Mutating a minibinder against a Glomeraceae MIR domain-containing protein

A tryptophan on a strand, with several tyrosines nearby, marks the binding site on the target, a MIR domain-containing protein from Glomeraceae. The binder is a helical protein of 77 residues. All structures and binding effects here are computed, not measured in a laboratory.

Target: MNPPRYDGTVHPDEWIKQIRTFCYFKQITEEQEIVKFCKSMIHSTININNNNGNNDNNNNNNNNEIEEINTLDSLSNALKSHITFQILKDTCKRKLQVLKFAPEIHGGDTAKFISYFNMKCFDAEINDLEEQKKLLFHSFSDDFFRKEFNKQIHNVNSKEVLFKLFNNIVNEYSKLIKYGNFVSLKHITTGKYLTTDDKKYLTGSRGQIVFSTDALPEANAIWKINYPFGSQPKANNEIVSYGDTISLQNKLGKMLWAYPNYKSPTSGHVEVSCYSMNQYNNWMIEPNISNISTKKNSNEEKRYLKSEDKIVIVNESKEKVMILHSHNIKFTLDNSLYQEVFCHDNRIHLKDEWCIELVEH

Starting binder: SSKEQYKEVAKMIKEAFKNGDYDALKEAIKKLKEVKKTGDDSDTDAVFDALDESFKDVSAYDYELNNLHFQIHEVLA

Co-folded model of the target and the binder:
Amino acid sequence: MNPPRYDGTVHPDEWIKQIRTFCYFKQITEEQEIVKFCKSMIHSTININNNNGNNDNNNNNNNNEIEEINTLDSLSNALKSHITFQILKDTCKRKLQVLKFAPEIHGGDTAKFISYFNMKCFDAEINDLEEQKKLLFHSFSDDFFRKEFNKQIHNVNSKEVLFKLFNNIVNEYSKLIKYGNFVSLKHITTGKYLTTDDKKYLTGSRGQIVFSTDALPEANAIWKINYPFGSQPKANNEIVSYGDTISLQNKLGKMLWAYPNYKSPTSGHVEVSCYSMNQYNNWMIEPNISNISTKKNSNEEKRYLKSEDKIVIVNESKEKVMILHSHNIKFTLDNSLYQEVFCHDNRIHLKDEWCIELVEH
Amino acid sequence: SSKEQYKEVAKMIKEAFKNGDYDALKEAIKKLKEVKKTGDDSDTDAVFDALDESFKDVSAYDYELNNLHFQIHEVLA
């Protein structure tokens, strides 16, 4: 193993640490001998002996060099005073100023990002916590990270707490439901999933049947979150907020809909079916009953929809509110029993609550 | 028969959509209303099949077509 040479591309303290490790394995333990060895490993273009500003060209300079730099601390200080170290610091600072974070769901690596950030801060001697906060903030491309960071950053008094906050924000981001994502919808009171099939109702709209079942997420119980009918698709990764309108697409490309003039087969409420794209595909996502009263201030930040949130799913046509509901009443189709799903206009019941869950694909 | 009359309406709907003919679709809606007055609601399957076939890729910005589409549903319901 060759001992590392100093060429100005590594922080002096890190280089000295590497040399000390090499010296330890060579059983060189005296500090003066370690310093002598370090001096021999400095690239010849890096002169640390002329930093005093008053250079005499006499023979004493060689003797004074040995006595002047005789500790590892004095060696480190001499290397840090050389122009190559200032260039290294400025180089690392410029790299930090253009650094951008991407979470794993966007192809990044959080652990690798933090390691790179820490190494560049060390090399640039950026040790001030407030400066590190600013650099980390400027690395964010997504408004979610900027907003969440700003909410909590004032309570951060250490680097450990800073990276705990950052990691928590990454974890929260991974739970957010975004347009284009796939979800399941679990009815809270029955524990059954919103499900569809290519079979069609014999009554009402003649659309694809919609029912609830115990089958854990299979393709028929998985729904793609789409933009509502009549809206323009935006860039991928847009986060769904409470009060937003969405459409729900099944695996056959049909959309969940409720038209108030069609009746459910058994209970006579509003039929829920899957059908081609139309204006009755548009479902508003609202918080569950217990959380409705907490959203009163128009100046409050938008509340994001998260995996495992309890929600109410509302289809609003003009002059009619239709709330997605399930119960234990069943309908018969082709000698099979299906648990009915329908819409109604009374929103005070726990049977209107669904748990939305991200499906990993 | 009621079933044959609904099949004729279904054919009118399919042809109107194929040709992009809004006036023909309005005539199909008028015919559907007449058949519905005397017909058996159980015979409407052909009309529902025609709607499903014809409206698969309806543009949200074709406002007249969307309005006519839901006029058909209003009659069927």
């Amino acid at each position: 193993m060759n001992p590392p040479r100093y060429d100005g591309t590594v922080h002096p303290d890190e280089w000295i640490k590497q040399i000390r490790t090499f010296c330890y394995f060579k059983q060189i333990t005296e500090e003066q001998e370690i310093v002598k060895f370090c001096k021999s490993m400095i690239h010849s273009t890096i002169n640390i002996n002329n930093n005093n500003g008053n250079n005499d060209n006499n023979n004493n300079n060689n003797n004074n060099e040995i006595e002047e730099i005789n500790t590892l601390d004095s060696l480190s200080n001499a290397l840090k005073s050389h122009i190559t170290f200032q260039i290294l610091k400025d180089t690392c600072k410029r790299k930090l100023q253009v650094l951008k974070f991407a979470p794993e769901i966007h192809g990044g690596d959080t652990a690798k990002f933090i390691s790179y950030f820490n190494m560049k801060c060390f090399d640039a001697e950026i040790n001030d916590l407030e400066e590190q906060k600013k650099l980390l903030f400027h690395s964010f491309s997504d408004d979610f990270f900027r907003k969440e960071f700003n909410k909590q950053i004032h309570n951060v008094n250490s680097k450990e707490v800073l990276f705990k906050l950052f990691n928590n924000i990454v974890n929260e981001y991974s739970k957010l439901i975004k347009y284009g994502n796939f979800v399941s919808l679990k009815h809270i009171t029955t524990g059954k999933y919103l499900t569809t099939d290519d079979k069609k109702y014999l009554t009402g709209s003649r659309g694809q049947i919609v029912f609830s079942t115990d089958a854990l997420p299979e393709a028929n119980a998985i729904w793609k979150i789409n933009y509502p009918f009549g809206s323009q698709p935006k860039a991928n990764n847009e986060i769904v907020s409470y009060g937003d309108t969405i459409s729900l697409q099944n695996k056959l490309g049909k959309m969940l809909w409720a038209y108030p003039n069609y009746k459910s087969p058994t209970s006579g409420h509003v039929e829920v079916s899957c059908y081609s794209m139309n204006q009755y595909n548009n479902w508003m996502i609202e918080p569950n009953i217990s959380n409705i009263s907490t959203k009163k201030n128009s100046n409050e930040e938008k509340r994001y929809l998260k995996s495992e949130d309890k929600i109410v799913i509302v289809n609003e046509s003009k002059e009619k509110v239709m709330i997605l509901h399930s119960h234990n009443i069943k309908f018969t189709l082709d000698n099979s029993l299906y648990q009915e799903v329908f819409c109604h206009d009374n929103r005070i019941h726990l049977k209107d609550e669904w748990c939305i869950e991200l499906v990993e694909h | 028969s009621s079933k044959e009359q609904y099949k004729e309406v279904a054919k009118m709907i399919k042809e109107a959509f194929k040709n992009g003919d809004y006036d023909a679709l309005k005539e199909a809606i008028k015919k559907l209303k007449e058949v519905k007055k005397t017909g058996d609601d159980s015979d409407t399957d052909a009309v529902f099949d025609a709607l499903d076939e014809s409206f698969k890729d309806v543009s949200a910005y074709d406002y007249e077509l969307n309005n006519l589409h839901f006029q058909i549903h209003e009659v069927l319901a």

Each step mutates the running best, initially the starting binder, and is compared with it. Mutated positions always belong to the binder.

Step 1. Problem: F70, on helix 4, packs against target W257, Y259, N278, Q279 and Y280. What does F to Y at position 70 do? Solution: The variant is inferior by the score and is dropped. Y70 keeps only Q279 and Y280, and binder Y61 loses its hydrogen bond to target Q232. The added hydroxyl may keep the ring from settling against the target's aromatics.

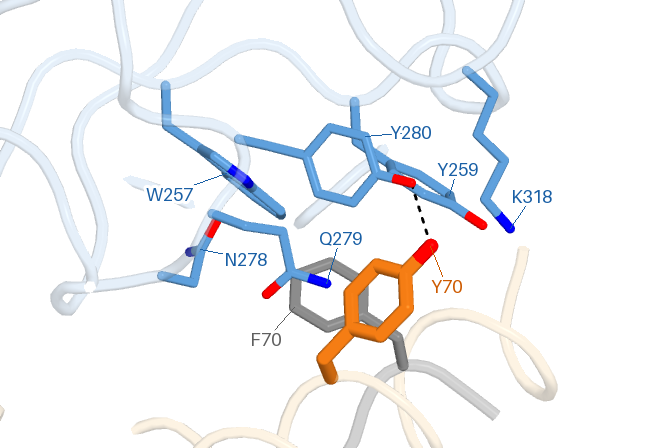
F to Y at position 70 beside target W257, Y259 and Y280, with the old side chain gray, the new one orange and target residues blue. Dashes in these pictures mark polar contacts in a single prediction; the text goes by what most predictions agree on, which may be fewer bonds.

Step 2. Problem: F48, on helix 3, rests against target S205, R206 and Y262, while N66, on helix 4, grazes target F229. How do F to Y at position 48 and N to D at position 66 fare? Solution: Together they are predicted to destabilize the complex and are discarded. Y48 keeps the same partners. D66 packs against target F229, N278 and Q279, hydrogen-bonding to the last, but binder D45 loses its salt bridge to target R206. That loss may outweigh the gains.

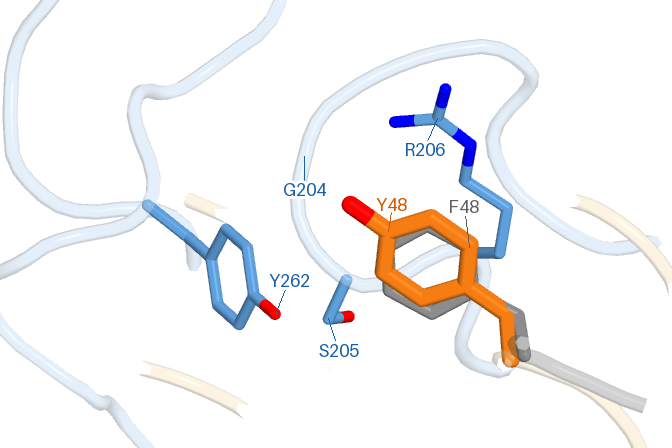
F to Y at position 48, with target S205, R206 and Y262.

Step 3. Problem: On helix 4, F70 lies against the target's aromatics, and H73 packs against target Y259, Y262 and Y275, hydrogen-bonding to the latter two. E74 brushes target Y259 and N261, and L76 brushes Y262. What follows from F to S at position 70, H to L at position 73, E to I at position 74 and L to Y at position 76? Solution: The variant is far inferior by the score and is rejected. It cannot be reliably placed on the target. Removing two well-connected rings is a plausible cause, though no mutation is isolated.

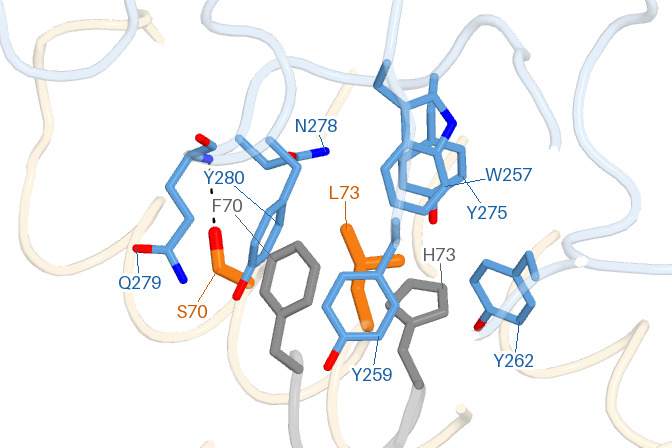
H to L at position 73 and F to S at position 70, with target W257, Y259, Y262 and Y275.

Step 4. Problem: On helix 3, D45 forms a salt bridge with target R206, and F55 hardly reaches target S276. What about D to E at position 45 with F to E at position 55? Solution: The pair is predicted to stabilize the complex and enters the running best. E45 has no stable contact here. E55 forms a salt bridge with target K254, packs against Y275 and S276, and hydrogen-bonds to S276. Trading an underused ring for an acid beside a lysine probably helps, although contacts elsewhere also shift.

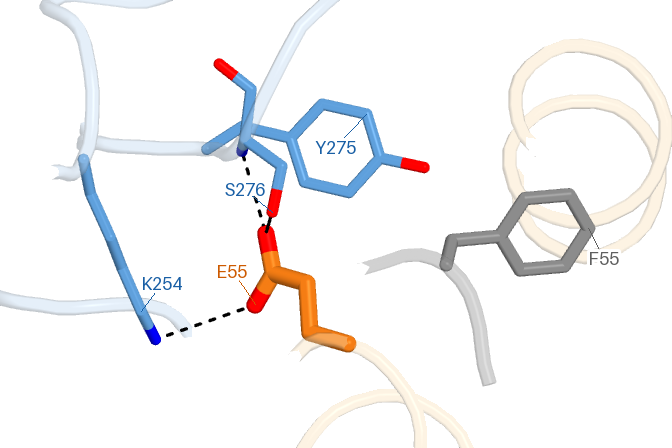
F to E at position 55, with target K254, Y275 and S276.

Step 5. Problem: F48 lies against target S205, R206 and Y262, while H73 packs against target W257, Y262 and Y275 and hydrogen-bonds to Y262. How do F to R at position 48 and H to M at position 73 compare? Solution: They are predicted to destabilize the complex greatly and are dropped. No dependable binding mode emerges. Arginine might repel target R206, and methionine lacks histidine's hydrogen-bonding ring; either could be responsible.

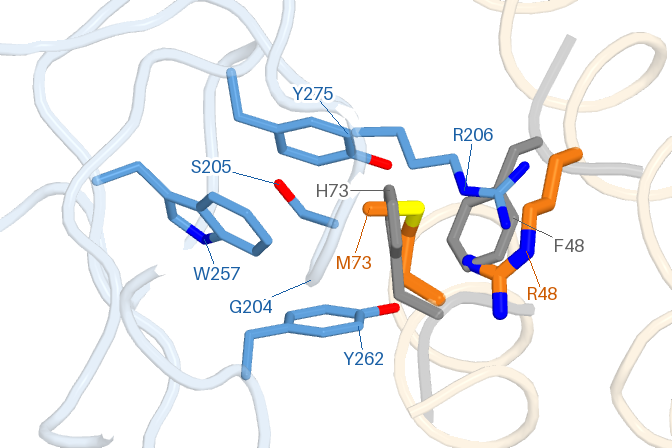
H to M at position 73 and F to R at position 48, with target R206, W257, Y262 and Y275.

Step 6. Problem: Y63, on helix 4, packs against target F229. What does Y to H at position 63 do? Solution: Superior by the score, this variant becomes the running best. The smaller ring still meets F229, and binder E55 stops packing against target S276. These contacts do not explain the gain.

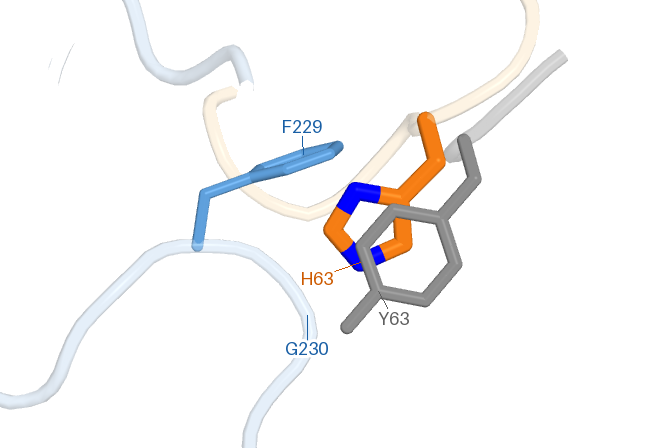
Y to H at position 63, with target F229 and G230.

Step 7. Problem: D52, on helix 3, forms a salt bridge with target K200. Loop residues S59 and Y61 have no lasting target contact, and N66 skims target Y275 and M277. What comes of D to N at position 52, S to P at position 59, Y to E at position 61 and N to K at position 66? Solution: The set is predicted to stabilize the complex and is carried forward. N52 hydrogen-bonds to the backbone of target R206, while P59 and E61 remain unengaged. K66 packs against target F229 and M277. Binder E55, V58 and H69 also gain M277, though E55 loses its hydrogen bonds to target S276. Enclosing the hydrophobic methionine may help, but no single mutation can be credited.

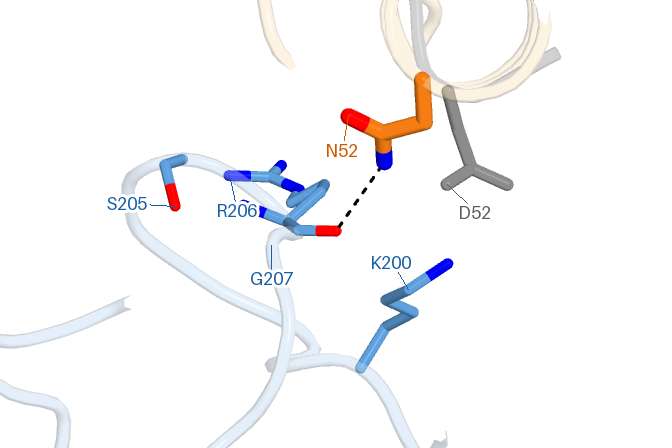
D to N at position 52, with target K200, S205 and R206.

Step 8. Problem: F70 now packs against target W257, Y259, Y275, N278 and Y280, and its backbone hydrogen-bonds to Y275. What is the effect of F to Q at position 70? Solution: The variant is far inferior by the score and is set aside. Q70 hydrogen-bonds to N278 but packs only against Y280. A flexible amide apparently cannot replace a broad nonpolar ring among these aromatics.

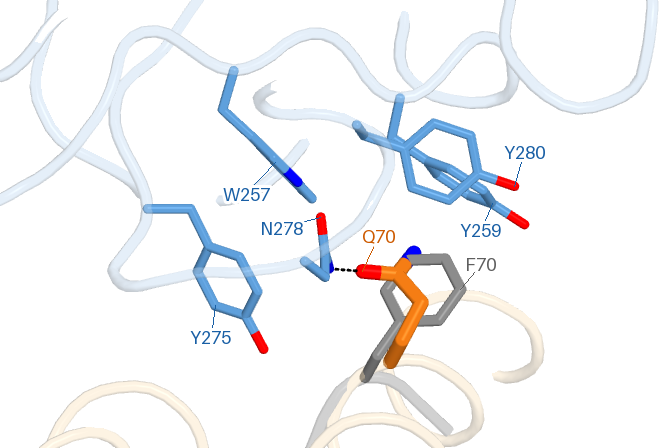
F to Q at position 70, with target W257, Y259, Y275, N278 and Y280.

Step 9. Problem: E55 forms a salt bridge with target K254 and packs against Y275 and M277, while H63 now only grazes target F229. How do E to Q at position 55 and H to F at position 63 fare? Solution: A large destabilization of the complex is predicted, so neither is kept. Q55 touches K254 and Y275 and hydrogen-bonds to target S276, and F63 packs against F229. The lost charge pair is a likely cause, but a larger ring at 63 may also cost something, as step 6 suggests.

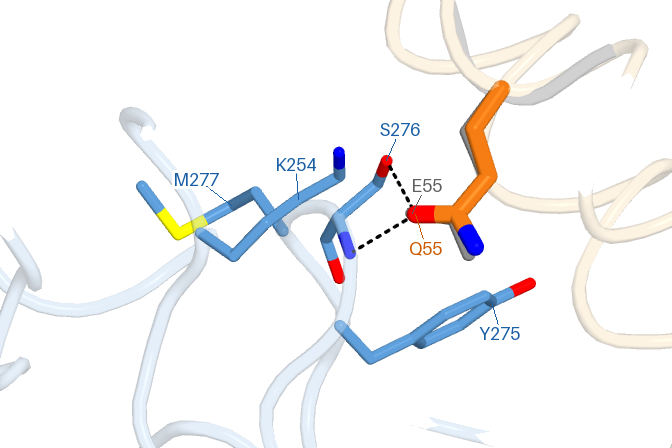
E to Q at position 55, with target K254, Y275, S276 and M277.

Step 10. Problem: H73 contacts target W257, Y262 and Y275, hydrogen-bonding to Y262 through both side chain and backbone. L76 just reaches Y262. What do H to A at position 73 and L to F at position 76 do? Solution: By the score, the pair is far inferior and is discarded. Its placement on the target is uncertain. Alanine probably leaves a gap among the aromatics, although the bulkier F76 could also interfere.

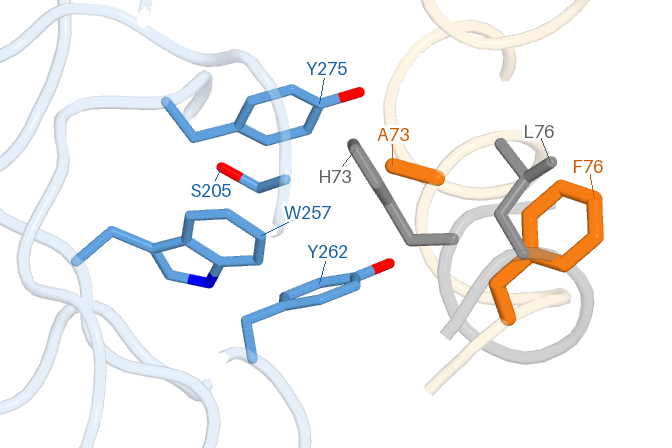
H to A at position 73 and L to F at position 76, with target W257, Y262 and Y275.

Step 11. Problem: F70 sits among the target's aromatics, and E74 brushes target Y259. What about F to I at position 70 with E to N at position 74? Solution: The mutations are predicted to destabilize the complex sharply and are dropped. N74 hydrogen-bonds to target Y259 and N261, but I70 retains only Y280, and binder E55, V58 and H69 lose target M277. Position 70 seems to need a flat ring as well as hydrophobicity.

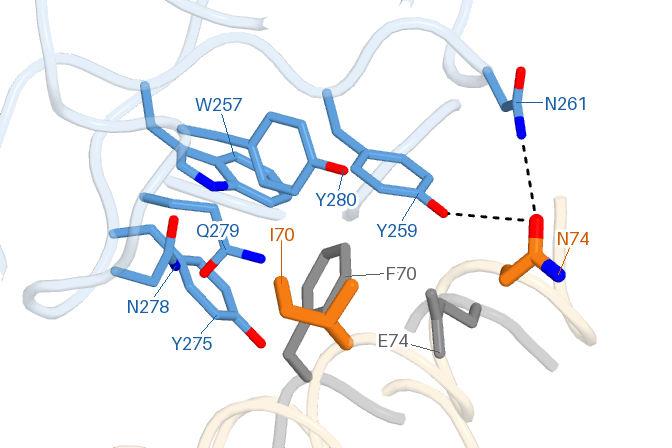
F to I at position 70 and E to N at position 74, with target W257, Y259, N261 and Y280.

Step 12. Problem: F70 and H73 both lean on target W257 and Y275. What follows from F to Y at position 70 and H to I at position 73? Solution: The result is far inferior by the score and is rejected. No trustworthy arrangement is found. Y70 alone was unfavorable in an earlier design, and isoleucine probably adds to the cost by removing the ring and its hydrogen bond to target Y262.

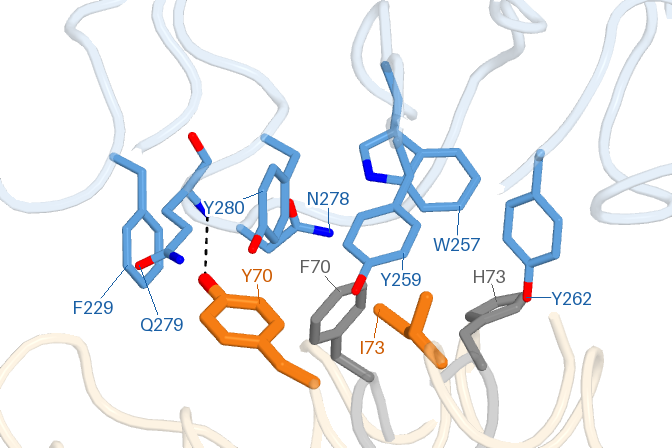
F to Y at position 70 and H to I at position 73, with target W257, Y259 and Y262.

Step 13. Problem: E55 pairs with target K254, K66 packs against target F229 and M277, and F70 and H73 meet the target's aromatics. What comes of E to R at position 55, K to M at position 66, F to Y at position 70 and H to I at position 73? Solution: This set is predicted to destabilize the complex severely and is not kept. Its position on the target is unresolved. Arginine could repel K254, but the mutations shared with step 12 may be explanation enough.

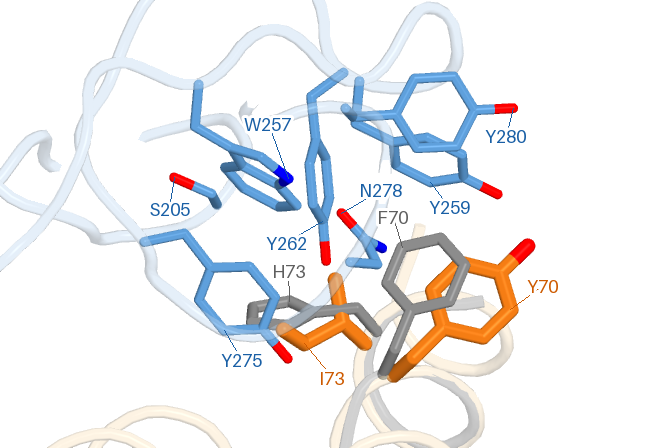
F to Y at position 70 and H to I at position 73, laid onto the earlier design's pose beside target W257, Y259, Y262 and Y275.

Step 14. Problem: In the running best, E45 now forms a salt bridge with target R206. What does E to Q at position 45 do? Solution: The two designs are about level by the score, so E45 stays. Q45 hydrogen-bonds to R206, suggesting that a neutral polar partner suffices here.

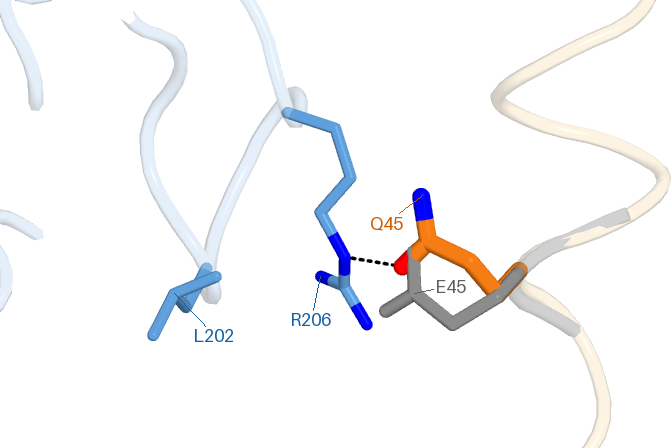
E to Q at position 45, with target L202 and R206.

The overall best is the design from step 7, which also carries the mutations of steps 4 and 6. It is far superior to the start by the score, and its interface is predicted with confidence.

Final binder: SSKEQYKEVAKMIKEAFKNGDYDALKEAIKKLKEVKKTGDDSDTEAVFDALNESEKDVPAEDHELKNLHFQIHEVLA

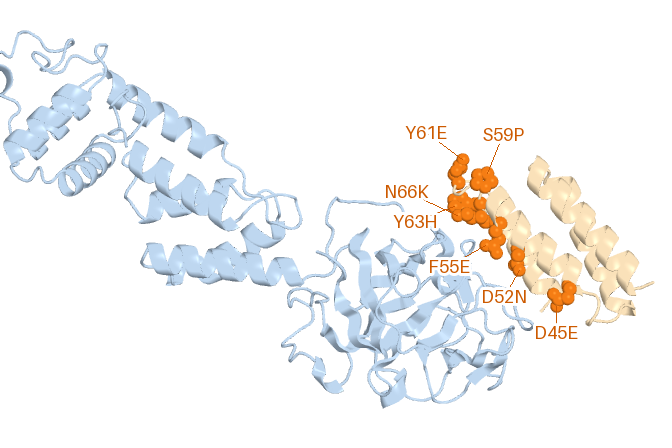
The whole final complex, with the target pale blue, the binder pale orange and side chains that differ from the start as orange spheres.

The predictions favor two rings on binder helix 4: phenylalanine at 70, against target W257, Y259, Y275 and Y280, and histidine at 73, hydrogen-bonded to target Y262. Tyrosine and glutamine at 70 each fare worse on their own. Every variant lacking H73 loses a reliable placement, though each carries other mutations too.

Around this core, the predictions favor an acid at binder position 55 for target K254, a polar group at 45 for target R206, and histidine over tyrosine at 63. The best model also has binder F48 against target S205, R206 and Y262, binder N52 bonded to the R206 backbone, and binder V58, K66 and H69 around target M277, though none is tested alone. The changes to avoid are those that give up aromatic packing at 70 or 73, even for new hydrogen bonds, and probably those that remove the negative charge at 55.